The target is a nucleoplasmin-like domain-containing protein from aphids (Aphidinae), and the sequence used here may be a single domain of it.

Target sequence: MDSLKLTLTTQTGVQFISIGDLTVDRAYPILKMVNKDTQYGRAIICTLEADEGTHLEAYLPKSVQLEDDEIFEFNARTNKNLKLIYKGQWRRAFNITFE

The site is a surface made mostly of strands and loops, faced by an 87-residue minibinder with three helices.

Starting binder: SARAYRRLKRRYNQYHQLLRRFRRLVQQGEDIDEEIVRRLRRLQRNLRQALRESEEGEYEHDWAVGLADVVESLLELVEQIYRQQQQ

Predicted complex (target, then binder):
Amino acid sequence: MDSLKLTLTTQTGVQFISIGDLTVDRAYPILKMVNKDTQYGRAIICTLEADEGTHLEAYLPKSVQLEDDEIFEFNARTNKNLKLIYKGQWRRAFNITFE
Amino acid sequence: SARAYRRLKRRYNQYHQLLRRFRRLVQQGEDIDEEIVRRLRRLQRNLRQALRESEEGEYEHDWAVGLADVVESLLELVEQIYRQQQQ
């Protein structure tokens, strides 16, 4: 195994899930958030906890906006206690809530 | 629209197929072939077009933004590795 290729894969590979593929009405604990400036706008990427410690990465809709200091404060919490819930498609949008 | 949703779902699945193939090749120590690069470039072009054709606030646009961003990140990595293999 080329260790450089393995390092690049583990450090730069992107795991992505669409909000629409989340289980409807399941509460996913949010482990961290990151603001990212993309060519298509600023987006929040959430790391979600799934089954057996598996982590999912989801881009929140652009209508959800948080400032960098709000994200920093969330990431610094010892007990984050915030969950993302997908409620299904409604009209022409992914319907999400937080608890 | 139902047609736009199905098209984006197919592109989402294509991304994951390409990502799994890439990771398998790296884990097995195999070289990246040119086909993966070509398929990622085509996917990127298709997603950029979808973004031009969709409106902000629609789930198609939000989905295409996230997908286009991850495709561009993967393509950049894969192209870098492929170029190194050609040296």

On the target, the aromatic rings of Phe16, Tyr40, Tyr59 and Phe94 lie among charged residues such as Asp21, Lys36 and Arg92. All structures and outcomes here come from computational prediction, and no binding has been measured. Each mutant is compared with the parent, the best design up to that point.

What does Tyr12Gln do in the binder's first helix?

Prediction: Computed binding goes up sharply. The tyrosine rests against target Phe16 and Ile17. Glutamine gives up Ile17, stays against Phe16 and adds a hydrogen bond to target Asp21. A slimmer, polar side chain probably suits this boundary between a ring and a charge. The mutant becomes the parent.

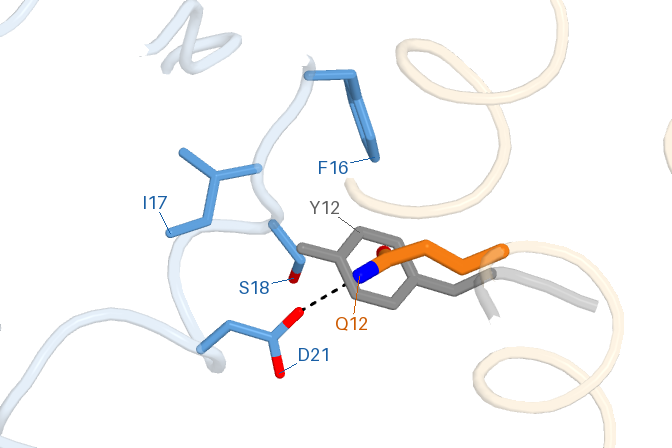
Tyr12Gln, with the old side chain in gray, the new one in orange, and target Phe16, Ile17, Ser18 and Asp21 in blue. Here and below, any dashes link polar atoms that lie close in one sampled model; some don't hold up in repeat predictions, and the text doesn't count them.

What follows from Glu58Thr, in the loop before the third helix, together with Glu72Asp in that helix?

Prediction: The pair brings a predicted gain. Thr58 still touches target Arg92, while the salt bridge to that arginine passes from binder Glu58 to Glu55. At position 72, contact and hydrogen bonding shift from target Gln39 toward Tyr40. Either rearrangement could be responsible, and both edits are carried forward.

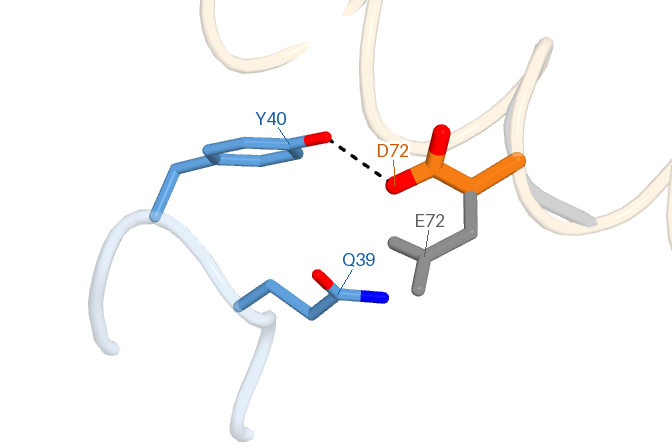
Glu72Asp beside target Gln39 and Tyr40.

How does the binder fare with Phe22Ala and Val26Phe in its first helix?

Prediction: Predicted affinity rises. Position 22 has no lasting contact with the target in either form, and position 26 goes from grazing target Met1 and Thr9 to grazing Leu6. Elsewhere, binder His16 settles against target Phe16, and binder Ser73 loses a hydrogen bond to target Lys36. These shifts do not clearly explain the gain. Both edits join the parent.

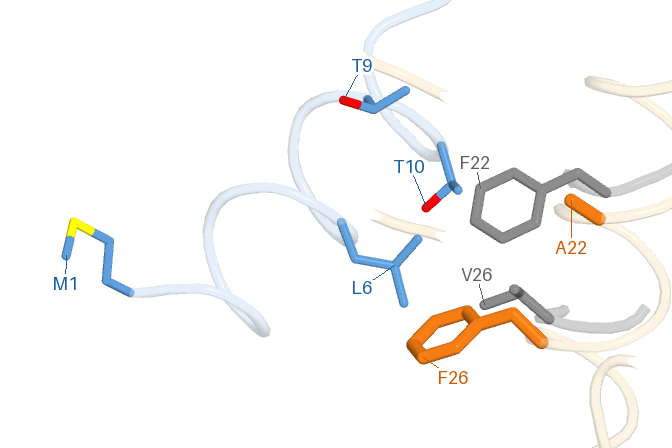
Val26Phe and Phe22Ala, with target Met1, Leu6, Thr9 and Thr10.

What is the effect of Gln80Glu, late in the third helix?

Prediction: Predicted binding is essentially unchanged. The glutamine has no steady partner, whereas glutamate reaches target Leu4. A charged side chain against a leucine probably adds little, and the parent stays.

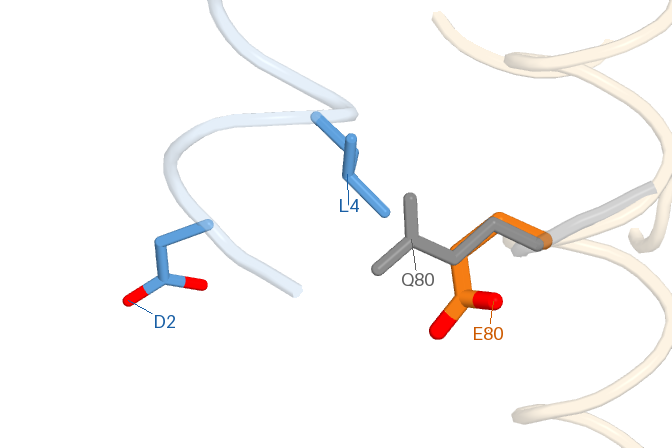
Gln80Glu near target Asp2 and Leu4.

What if Gln80Glu is combined with Asp69Leu, in the same helix?

Prediction: The result is a large predicted loss. Binder Asp69 forms a salt bridge with target Lys36 and a hydrogen bond with target Tyr59. Leucine lies against target Thr38, Tyr40 and Tyr59 but can make neither bond. Glu80 again meets target Leu4, and since that edit is neutral alone, the lost polar bonds at position 69 are the likely cause. Neither edit is kept.

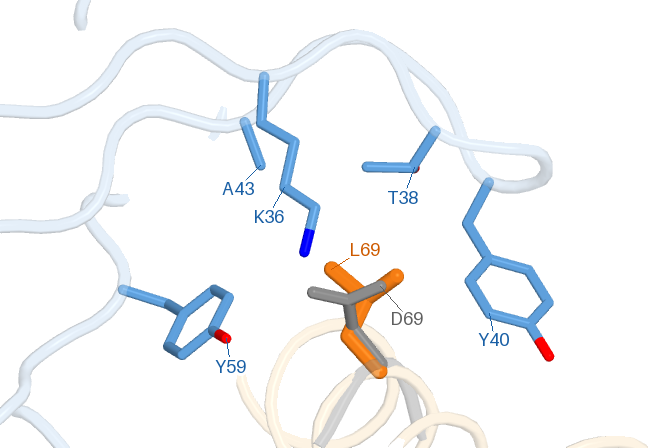
Asp69Leu among target Lys36, Thr38, Tyr40 and Tyr59.

What happens with Phe26Ser plus Tyr59Glu, at the start of the binder's third helix?

Prediction: Computed binding holds about level. Like the tyrosine, binder Glu59 contacts target Gln89, Ala93 and Phe94 and pairs its backbone with that of Arg92. It no longer leans on Arg92, but it gains a hydrogen bond to Gln89. Ser26 touches target Lys5. The preserved backbone pairing may be why the ring can be spared. The parent is retained.

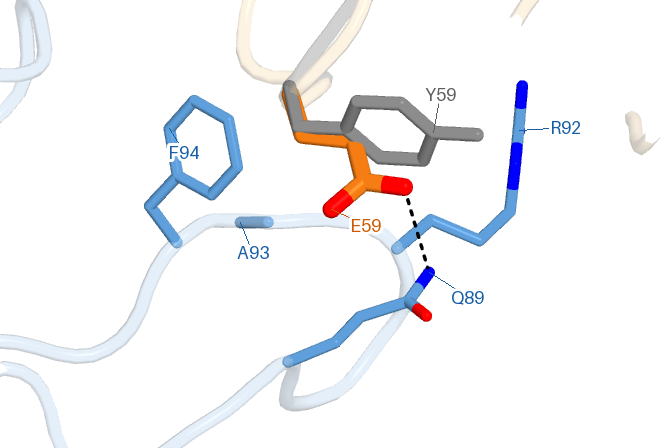
Binder Tyr59Glu with target Gln89, Arg92, Ala93 and Phe94.

How about Arg48Phe in the second helix, along with Gln80Arg?

Prediction: Predicted affinity hardly moves. Phe48 keeps the arginine's contact with target Tyr40 but loses its hydrogen bonds to Gln39 and Tyr40, while Arg80 reaches target Met1. Contact between the rings may make up for the missing bonds. The edits are not adopted.

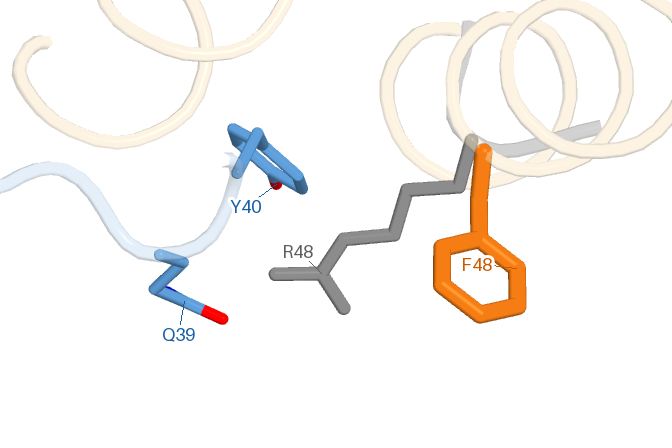
Arg48Phe next to target Gln39 and Tyr40.

What comes of pairing Phe26Gln with Gln80Glu?

Prediction: There is no clear predicted gain or loss. Gln26 lies against target Lys5 and Leu8 instead of brushing Leu6, and Glu80 meets Leu4. Binder Ala22 and Arg23 also touch target Leu8. Extra contact with the target's N-terminal stretch seems to count for little, and the parent stands.

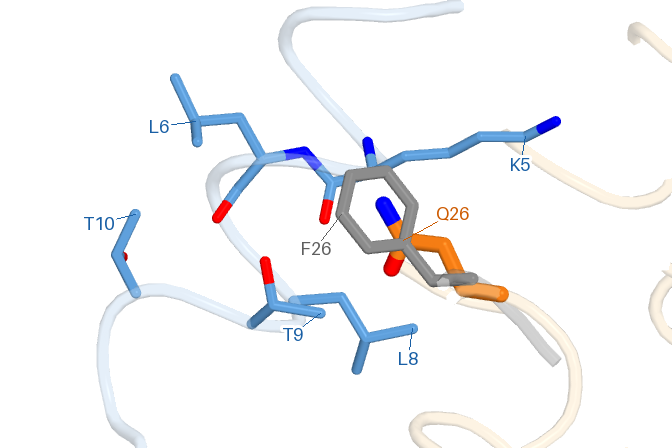
Phe26Gln with target Lys5, Leu6, Leu8, Thr9 and Thr10.

What do Ala50Val in the second helix and Gly66Pro in the third do together?

Prediction: Computed binding goes down steeply. Position 50 makes no steady target contact either way. Gly66 only skims target Phe16 and Tyr59, whereas proline presses on both. Despite new contacts elsewhere, binder His16 no longer rests on target Phe16, Glu55 loses its salt bridge to target Arg92, and Asp69 loses its hydrogen bond to target Tyr59. Proline may distort the helix and crowd the interface, though the valine cannot be ruled out. Both edits are dropped.

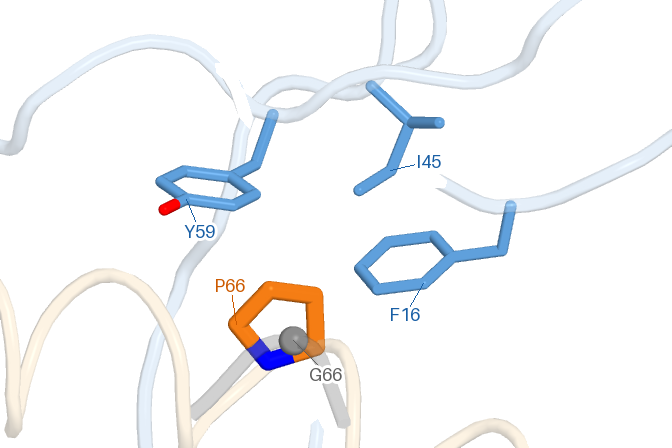
Gly66Pro facing target Phe16, Ile45 and Tyr59.

And what does Gly66Trp do on its own?

Prediction: This edit is predicted to diminish binding. Tryptophan spreads over target Phe16, Ile17, Ser18 and Tyr59, but binder Gln12, His16 and Leu67 all stop packing against Phe16. Having no side chain, glycine apparently leaves room for the first and third helices to close around that ring. The parent keeps Gly66.

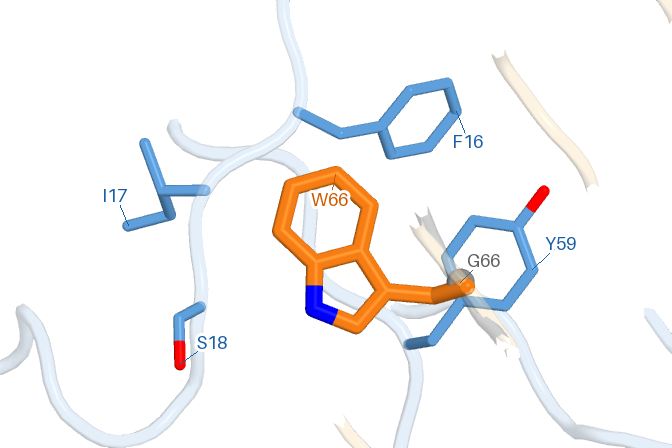
Gly66Trp with target Phe16, Ile17, Ser18 and Tyr59.

How does a mutant with Thr58Tyr in the loop and Gln80Lys compare?

Prediction: Predicted binding is much the same. Tyrosine rests on target Arg92 as threonine does, and Lys80 touches target Leu4. Binder Glu55 loses its salt bridge to target Arg92 while Glu56 gains one to target Lys62, possibly an even trade. The parent remains.

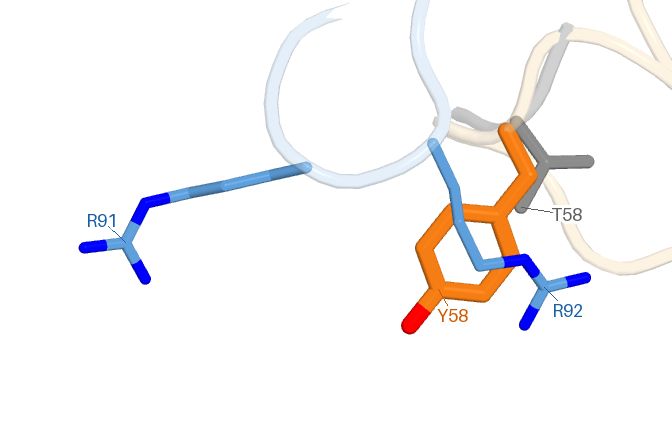
Thr58Tyr beside target Arg91 and Arg92.

What results from Gln12Ile combined with the loop edit Gly57Tyr?

Prediction: Predicted affinity falls a long way. Isoleucine stays against target Phe16 but cannot hydrogen-bond to Asp21. Gly57 lightly touches target Arg92 and Ala93, whereas Tyr57 lies against Lys62 and Ser63. The lost bond fits the earlier gain from Gln12, but the loop may also need glycine's flexibility, so the cause is not isolated. Neither edit goes forward.

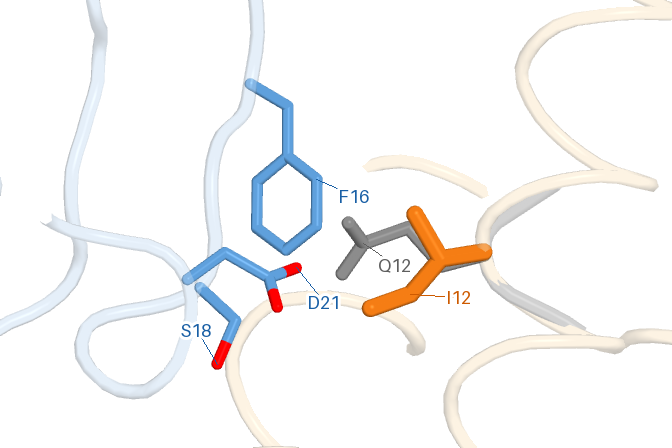
Gln12Ile with target Phe16, Ser18 and Asp21.

What about Arg23Thr and Phe26Trp, both in the first helix?

Prediction: Computed binding stays roughly where it is. In the parent, Arg23 grazes target Val14 and Phe26 grazes target Leu6. Neither replacement holds a steady contact, and there was probably little to lose. The parent is unaltered.

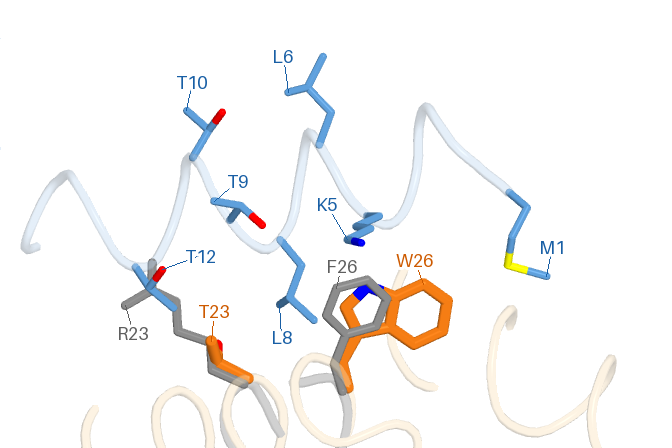
Phe26Trp and Arg23Thr, with target residues including Lys5, Leu6, Leu8 and Thr12.

How does the interface respond to Asp69Glu?

Prediction: Predicted binding is reduced. Glutamate keeps the salt bridge to target Lys36 and still touches target Thr38 and Tyr59, but the hydrogen bond to that tyrosine disappears. Together with the leucine mutant, this suggests that both charge and length matter, with the shorter acid placed to serve both partners. Asp69 stays.

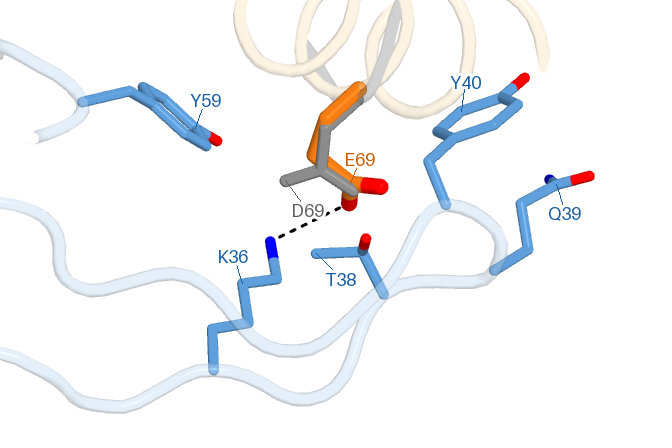
Asp69Glu among target Lys36, Thr38, Gln39, Tyr40 and Tyr59.

What does Gln84Glu do near the binder's C-terminus?

Prediction: Predicted affinity is about level with the parent's. Glutamate reaches target Met1, where glutamine has no regular contact. Chain ends are often mobile, which may make this contact worth little. The edit is left out.

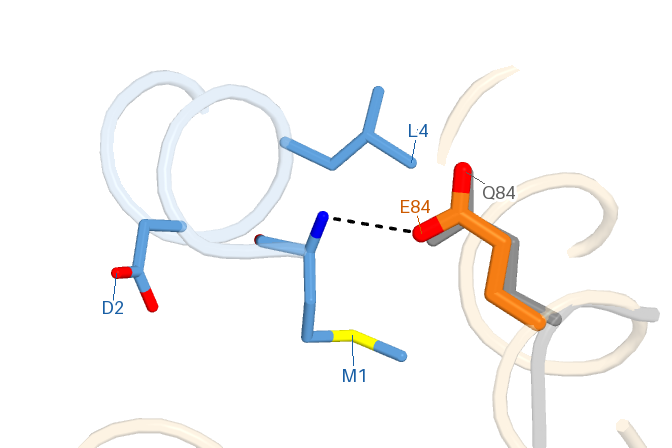
Gln84Glu near target Met1, Asp2 and Leu4.

What happens when Phe26Tyr accompanies Leu77Phe in the third helix?

Prediction: Computed binding shows no real change. Tyr26 meets target Thr9, and Phe77 lies against target Leu4 and Leu8, whereas the parent's Leu77 has no steady partner. Binder Gln27 also hydrogen-bonds to the backbone of target Leu8. Once more, added contact in this region appears to bring little, and the parent is kept.

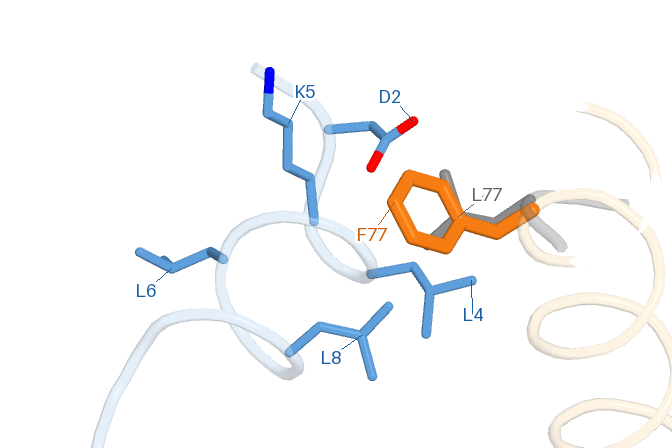
Leu77Phe with target Asp2, Leu4, Lys5, Leu6 and Leu8.

The best design overall is the third mutant, which carries Tyr12Gln, Phe22Ala, Val26Phe, Glu58Thr and Glu72Asp. It shows a large predicted gain over the start, and its interface is modelled with confidence.

Final binder: SARAYRRLKRRQNQYHQLLRRARRLFQQGEDIDEEIVRRLRRLQRNLRQALRESEEGTYEHDWAVGLADVVDSLLELVEQIYRQQQQ

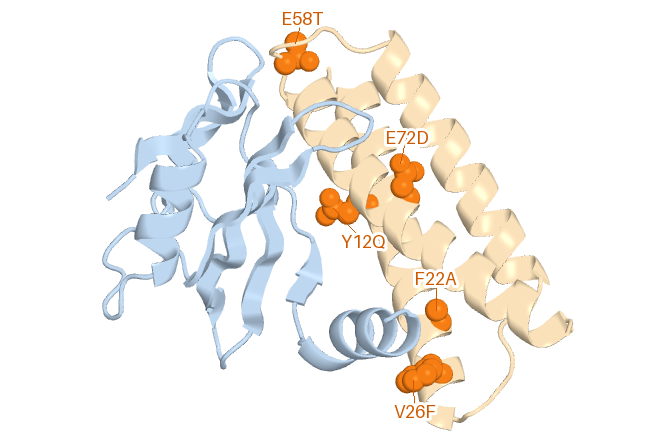
The whole final complex, with the target in pale blue, the binder in pale orange and the side chains that differ from the start as orange spheres.

What does this target want from a binder?

The predictions favor a close fit around target Phe16, supplied by binder Gln12, His16, Trp63, Leu67 and Val70, with glycine at 66 leaving room. They also favor well-placed polar groups: glutamine at 12 to reach target Asp21, and aspartate at 69 to engage target Lys36 and Tyr59. In the best design, binder Arg48 and Asp72 hydrogen-bond to target Gln39 and Tyr40, while binder Glu55, Thr58 and Tyr59 hold target Arg92, although positions 48, 58 and 59 each accept another side chain.

The predictions disfavor bulk at binder position 66 and a longer or nonpolar residue at 69. Proline at 66, isoleucine at 12 and tyrosine at 57 are also suspect, though each appears only in a paired mutant. Further contacts with the target's N-terminal stretch, from binder positions 26, 77, 80 or 84, offer no clear predicted gain.